# Side-chain replacements in a minibinder against ribosomal protein uL23

A tyrosine near the target's N terminus stood out in this site, surrounded by side chains from the second and third helices of a 90-residue minibinder. The target was large ribosomal subunit protein uL23 from an unclassified Candidatus Omnitrophota bacterium. All structures were predicted, and every binding outcome was computed from them rather than measured.

Target sequence: MKLHLYDVLLEPVITEKAAMAEEKQSKFAFKVHVQATKQQIKACVEKLFNVHVTRVNTLNRKGKWRRVRVQAGKTAAWKKAIVTLKAGEKIDITA

Starting binder: SKRTIRIVERKLRKYKRIRKKYRKKDPNFGEDMHMLLFMLAGYLNAFKEYVAKGDKRSARVVKKKMRETIRLMKRDTKEVIAKLAREANQ

Predicted starting complex, target first:
């Protein structure tokens, strides 16, 4: 079964380094569904934020071991997406 | 569906105030909450569109996303308050 467009994006991921003063500040990181394709991630971000995405890079991230309830278990693996917007575009909440 | 819209609109106003209150003390919280607010507003608009079209399946998916986004807002708010309380006691 295909993912729904809005099942793709899970939450934002803070980058360790502050946004640069240069035009390359148009990169954002998200936690996304592990089955999401780059095309699905692009479509979701463009629709949700009304921006143009020029590039999507993905990384598979391992879950962390921790005690959950009564059993030890690994948190779910997740996929990180780094989304590059068209130069000069930013995600803006003023509207 | 009207009740859902009203609840989400109230949550948007609530967390905009919370972001404003804490963003200078914890800029990372401010950036995360900024993105979560934008996601929630986008999901709300999509929910309204799907309800208007009668697309019940898509409306249910988006409603779940709105609930999940609000849970993240609550989690991040709880964490920033606890963090700042610890720092104030040092």
């Amino acid at each position: 079964m295909k993912l729904h467009l809005y099942d793709v994006l899970l939450e934002p991921v803070i980058t360790e380094k502050a946004a640069m003063a240069e035009e390359k500040q148009s990169k954002f990181a998200f936690k996304v569904h592990v089955q999401a394709t780059k095309q699905q991630i692009k479509a979701c971000v463009e629709k949700l934020f009304n921006v143009h995405v020029t590039r999507v890079n993905t990384l598979n991230r391992k879950g962390k071991w921790r005690r959950v309830r009564v059993q030890a278990g690994k948190t779910a693996a997740w996929k990180k997406a780094i989304v590059t917007l068209k130069a000069g575009e930013k995600i803006d909440i003023t509207a | 569906s009207k009740r859902t819209i009203r609840i989400v609109e109230r949550k948007l106003r609530k967390y905009k105030r919370i972001r404003k209150k804490y963003r200078k003390k914890d800029p990372n919280f401010g950036e995360d909450m900024h993105m979560l607010l934008f996601m929630l507003a986008g999901y709300l608009n999509a929910f309204k569109e799907y309800v208007a079209k009668g697309d019940k399946r898509s409306a249910r998916v988006v409603k779940k996303k709105m609930r999940e986004t609000i849970r993240l807002m609550k989690r991040d708010t709880k964490e920033v308050i606890a963090k700042l309380a610890r720092e104030a006691n040092q």

Binder helix 2 ran from target Ile14 and Pro12, across Phe49 and Leu48, to that tyrosine, Tyr6. Helix 3 added polar contacts with target His4, Glu11 and the backbone of Leu9. Each mutant was made from, and compared with, the best binder up to that point, called the parent.

## 1. V62Y

Binder Val62, on helix 3, rested against target Tyr6. With V62Y, the binder was predicted to bind far less avidly, and the parent was kept. The mutant could not be placed reliably on the target. A tyrosine ring probably needed more room than the valine's place beside Tyr6 offered.

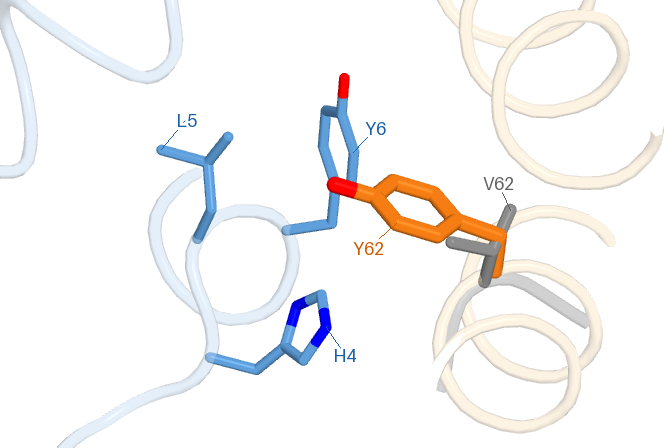
V62Y laid onto the parent's pose, with the old side chain in gray, the new one in orange and target His4, Leu5 and Tyr6 in blue. These views use one predicted model apiece and draw its polar contacts as dashes; a bond that most other predictions lack is treated as absent in the text.

## 2. Y43M

Binder Tyr43, on helix 2, lay against both target Tyr6 and Leu48. The replacement Y43M worsened predicted binding and was dropped. No dependable model of the complex emerged. Methionine is hydrophobic but flexible, and it may have lacked the broad, rigid face needed to span these two target residues.

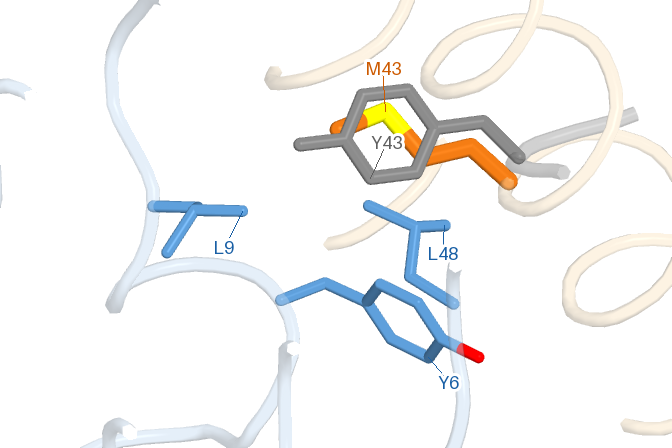
Y43M with target Tyr6, Leu9 and Leu48.

## 3. V61Q

V61Q replaced a helix 3 valine that touched target His4. Computed affinity decreased relative to the parent, so valine stayed. The mutant's position on the target was uncertain, but a longer side chain with a polar amide plausibly made a poorer resting surface for the histidine ring.

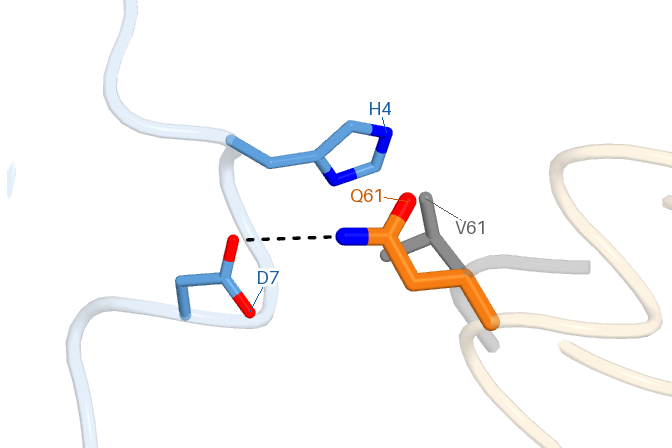
V61Q with target His4 and Asp7.

## 4. L72R

Binder Leu72, on helix 3, only grazed target Leu10 and Glu11. The binder bearing L72R underperformed the parent by a wide margin in the prediction and was set aside. It had no well-defined binding mode, although arginine could in principle have paired with Glu11. So large a loss from so light a contact suggested that leucine supported the binder's own helical packing, where a charge would be costly.

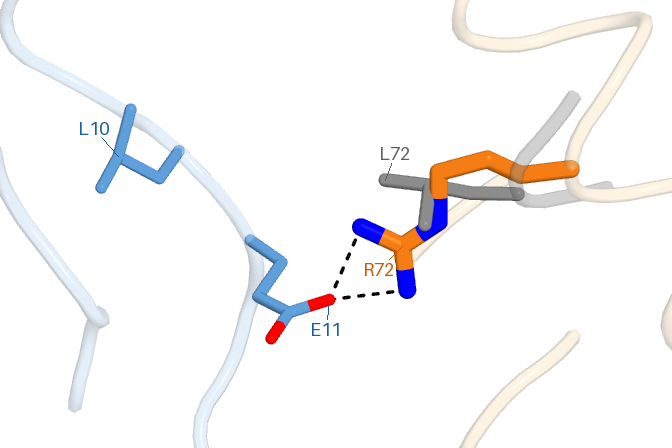
L72R with target Leu10 and Glu11.

## 5. V61S

V61S put a small polar residue in place of the valine beside target His4. With this replacement, the binder was expected to bind less avidly, and valine again stayed. The complex could not be modelled with confidence. Since both the longer glutamine and the shorter serine fell behind, the position probably depended on valine's nonpolar, branched shape.

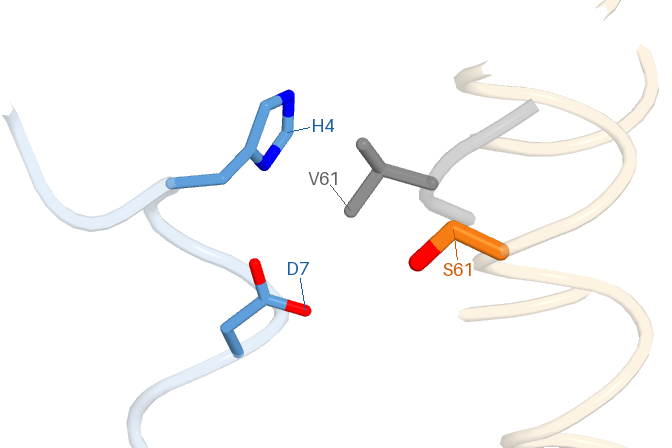
V61S with target His4 and Asp7.

## 6. S58L

Binder Ser58, on helix 3, sat against target His4 and formed a hydrogen bond with it. S58L greatly worsened predicted binding and was not retained. No trustworthy arrangement of the two chains was found. Leucine has no hydroxyl to make that bond, and its bulk may also have crowded the histidine.

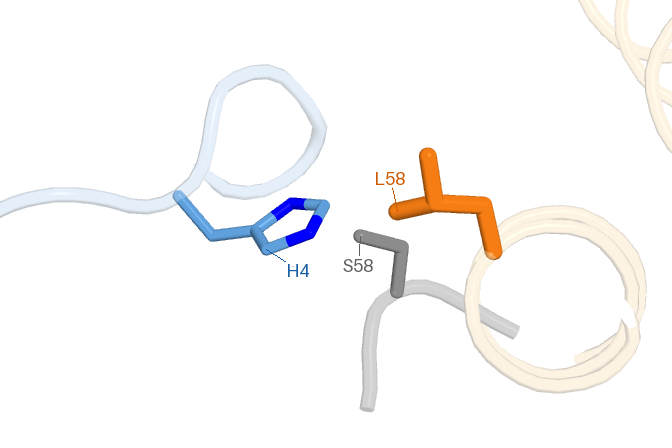
S58L with target His4.

## 7. E31Y

E31Y replaced a glutamate early in helix 2 that had no consistent contact with the target. Predicted affinity increased relative to the parent, and this mutant became the new parent. Tyr31 settled against target Ile14, while binder Met35 lost its contact with target Ile91. The gain probably came from covering a hydrophobic loop residue with an aromatic ring, a role that a charged carboxylate fills poorly.

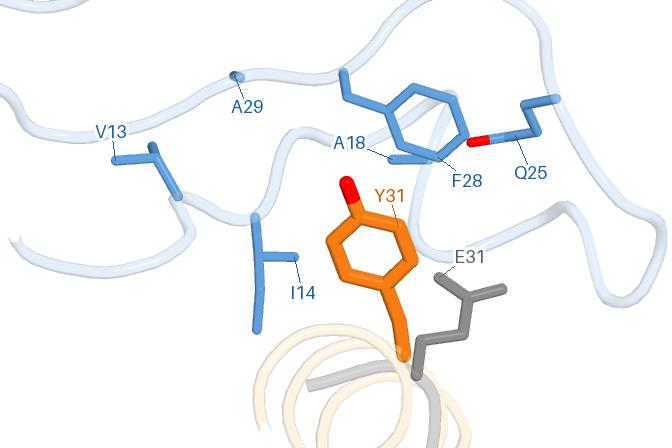
E31Y with target Val13, Ile14, Ala18, Gln25, Phe28 and Ala29.

## 8. K64Y

Binder Lys64, on helix 3, made no lasting contact with the target. The binder bearing K64Y was predicted to perform much like the parent, which was kept. Tyr64 did not engage the target either. Elsewhere, binder Tyr31, Met35 and Met39 gained contacts with target Phe28, Phe49 and Leu48, respectively, to no evident benefit. An added ring apparently offered little without a surface to meet.

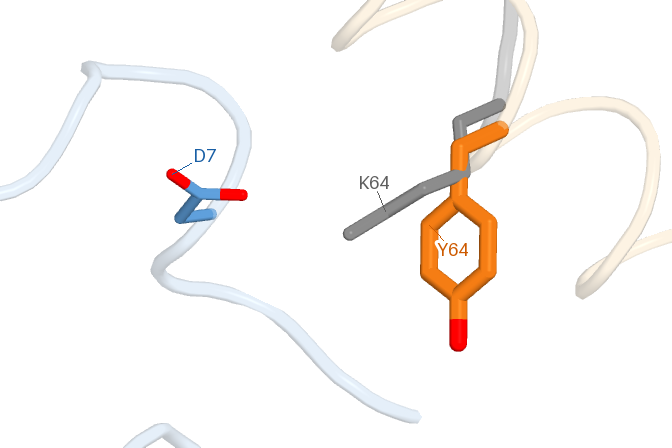
K64Y with target Asp7.

## 9. G42I

Binder Gly42, in the middle of helix 2, just brushed target Leu48. With G42I, the binder was modelled as binding far less avidly, so glycine stayed. The mutant had no reliable placement. Glycine likely let the helix approach the target closely, and a branched side chain would have pushed the surfaces apart. A light contact need not mean spare room.

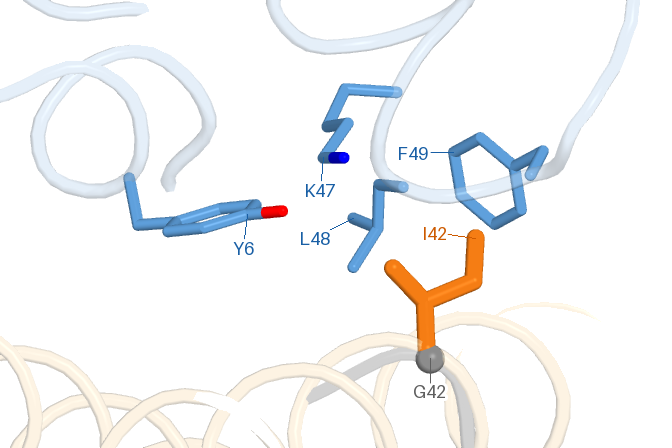
G42I laid onto the parent's pose, with target Tyr6, Lys47, Leu48 and Phe49.

## 10. R23H

Binder Arg23, on helix 1, had no regular partner on the target. R23H left predicted binding about the same and was not carried forward. His23 also stayed out of contact, which probably explained the tolerance. Binder Arg19 and His34 gained hydrogen bonds to the backbone of target Ile93 and Asp92, respectively, and binder Tyr31 picked up a contact with Ile93 as Phe38 lost one.

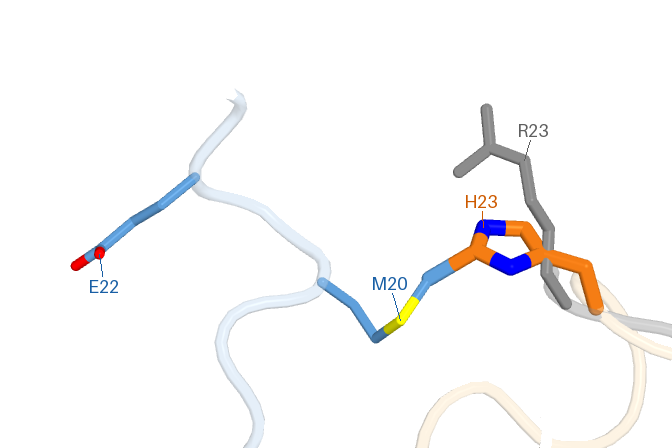
R23H with target Met20 and Glu22.

## 11. M35W

M35W replaced the helix 2 methionine nestled among target Pro12, Phe28 and Phe30. Computed affinity decreased sharply relative to the parent, and methionine was retained. The mutant's binding geometry was left in doubt. Methionine can bend to follow an irregular hydrophobic hollow, whereas the rigid indole of tryptophan was probably too large for this one.

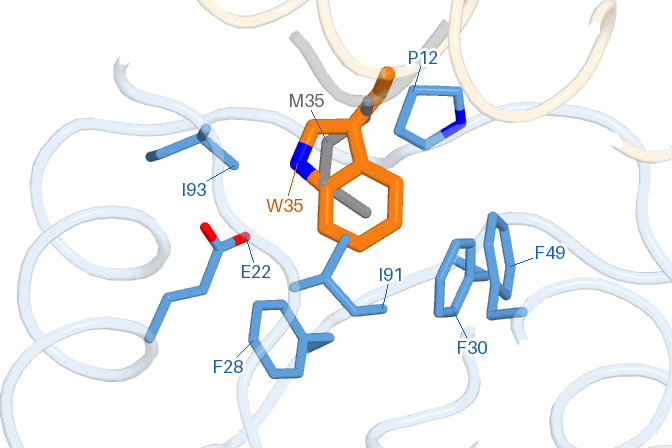
M35W with target residues including Pro12, Phe28, Phe30, Phe49 and Ile91.

## 12. H34Y

Binder His34, on helix 2, leaned on Ile93 in the target's C-terminal loop. The binder bearing H34Y performed about like the parent in the prediction and was not adopted. Tyr34 touched target Ile91, Asp92 and Ile93 and formed hydrogen bonds to the backbone of Ile91 and Asp92. The contacts did not explain why this broader engagement brought no gain.

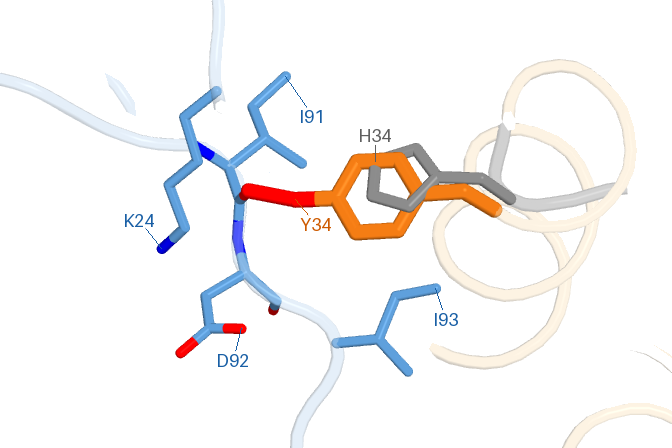
H34Y with target Lys24, Ile91, Asp92 and Ile93.

## 13. D32R

Binder Asp32, on helix 2, touched target Ile14. With D32R, the binder was predicted to bind more avidly, making E31Y/D32R the parent. Arg32 kept the Ile14 contact and added a salt bridge with target Glu11 and a hydrogen bond to the backbone of Pro12. Binder Tyr31, His34 and Met35 gained contacts with target Phe28, Asp92 and Phe49, respectively, while Met39 lost target Pro12. Arginine probably suited this loop because its long stem could cover nonpolar surface while its positive tip reached the acid.

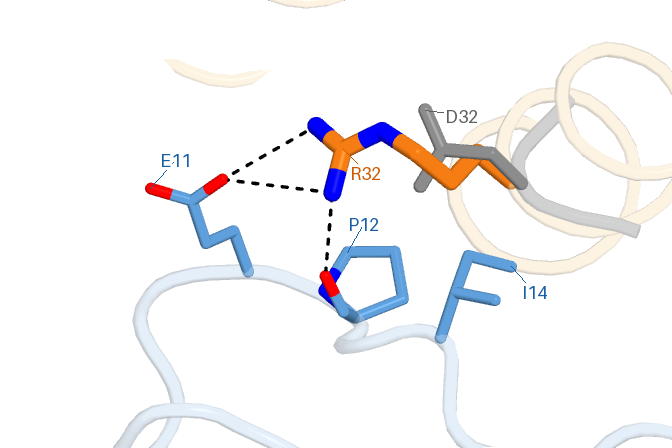
D32R with target Glu11, Pro12 and Ile14.

## 14. H34Y

H34Y was made again in the E31Y/D32R parent, where binder His34 touched target Asp92 and Ile93. The replacement left computed binding essentially alone, and histidine stayed. Tyr34 kept those contacts, reached target Ala95 and formed a hydrogen bond to the backbone of Asp92. One possible reading of both H34Y mutants was that extra contacts with a chain end, which is often mobile, were worth little.

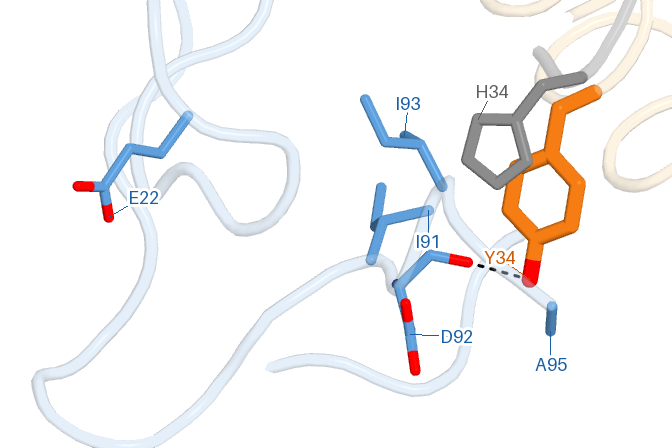
H34Y with target Glu22, Ile91, Asp92, Ile93 and Ala95.

## 15. E49A

E49A shortened a helix 2 glutamate that made only glancing contact with target Lys47. Predicted affinity roughly matched that of the parent, which remained in place. Ala49 had no persistent contact with the target. Any attraction between the glutamate and the lysine seemed to contribute little, as is common for charges exposed to water.

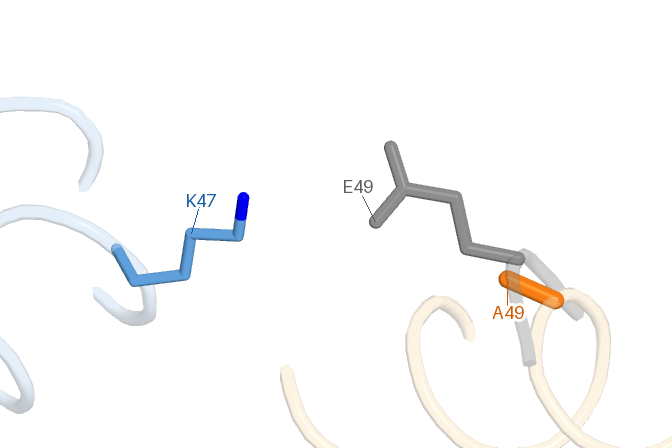
E49A with target Lys47.

## 16. R75Q

Binder Arg75, on helix 3, formed a salt bridge with target Glu11. The binder bearing R75Q was expected to perform much like the parent, and arginine was kept. Gln75 no longer engaged the target, and binder Met39 traded target Leu48 for Pro12. Because binder Arg32 also paired with Glu11 in this parent, the bridge from Arg75 may have been redundant.

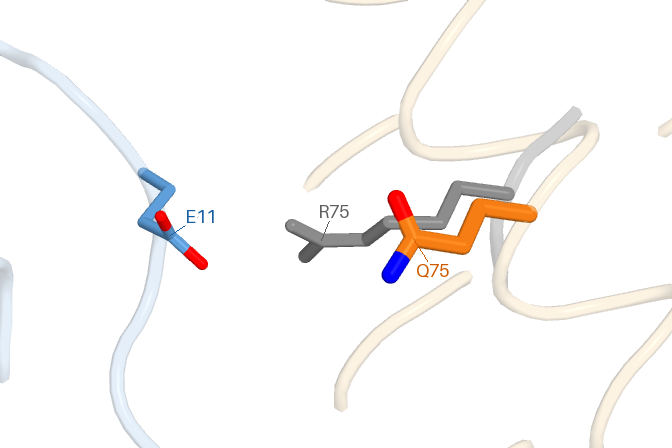
R75Q with target Glu11.

## 17. K16R

Binder Lys16, on helix 1, had no stable contact with the target in this parent. With K16R, the binder was predicted to bind about as before, so lysine stayed. Arg16 found no partner either. Exchanging one long positive side chain for another outside the main contact surface presumably changed little.

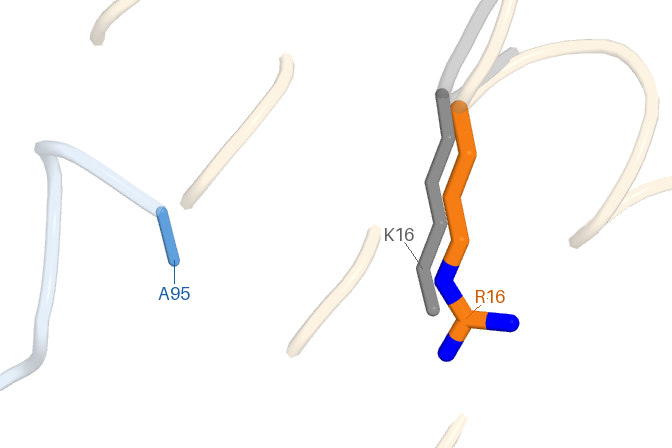
K16R with target Ala95.

## 18. F38A

Binder Phe38, on helix 2, pressed against target Phe49 and Ile91. F38A improved predicted binding and was carried forward. Ala38 still touched Phe49, and neighbouring Leu37 now reached target Ile93. Binder His34, Met35 and Met39 lost contacts with target Asp92, Phe49 and Leu48, respectively, so the contacts alone did not account for the gain. The phenyl ring may have crowded the interface, with the small, helix-favoring alanine allowing a more comfortable fit.

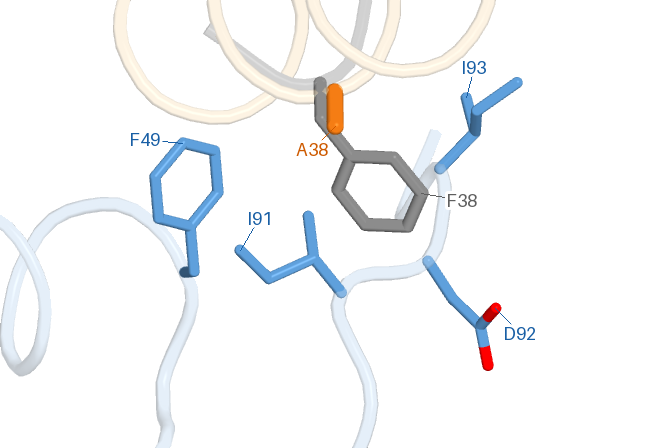
F38A with target Phe49, Ile91, Asp92 and Ile93.

## The resulting design

The best design overall was E31Y/D32R/F38A, predicted to bind far better than the starting binder.

Final binder: SKRTIRIVERKLRKYKRIRKKYRKKDPNFGYRMHMLLAMLAGYLNAFKEYVAKGDKRSARVVKKKMRETIRLMKRDTKEVIAKLAREANQ

Its interface was modelled with confidence. Binder Tyr31 lay against target Ile14 and Phe28 and formed a hydrogen bond to Gln25, while binder Met35 sat among target Pro12, Phe28, Phe30 and Ile91. In this model, binder Lys16 also reached target Ile93, and binder Glu49 formed a salt bridge with target Lys47.

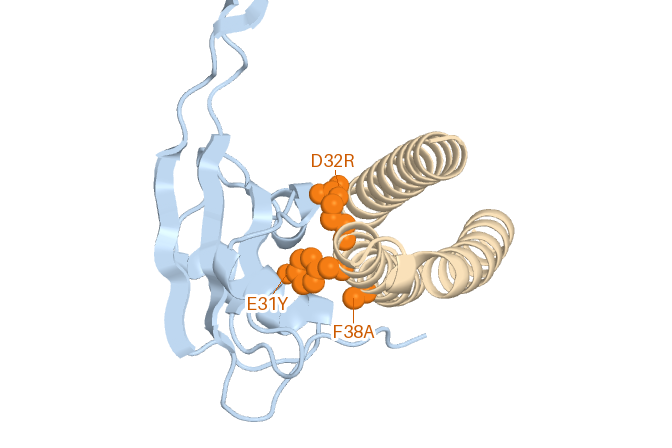
The whole final complex, with the target in pale blue, the binder in pale orange and the E31Y/D32R/F38A side chains as orange spheres.

## What this target wants from a binder

Along binder helix 2, the predictions favored an aromatic ring at position 31 against target Ile14, a long positive side chain at 32 for target Glu11 and the Pro12 backbone, and a flexible methionine at 35 among the target's phenylalanines. Opposite target Phe49 and Leu48, they favored small residues: alanine at 38 and glycine at 42. Around target Tyr6 and His4, they favored tyrosine at 43, a hydrogen-bonding serine at 58, and compact, nonpolar valines at 61 and 62.

The predictions argued against bulky replacements at binder positions 35, 42, 58 and 62, polar residues at 61, and arginine in place of Leu72. They were largely indifferent to the replacements tried at 16, 23, 34, 49, 64 and 75. Overall, they favored a close, uncrowded fit through the middle of the site, with well-matched side chains on the target loop around Ile14.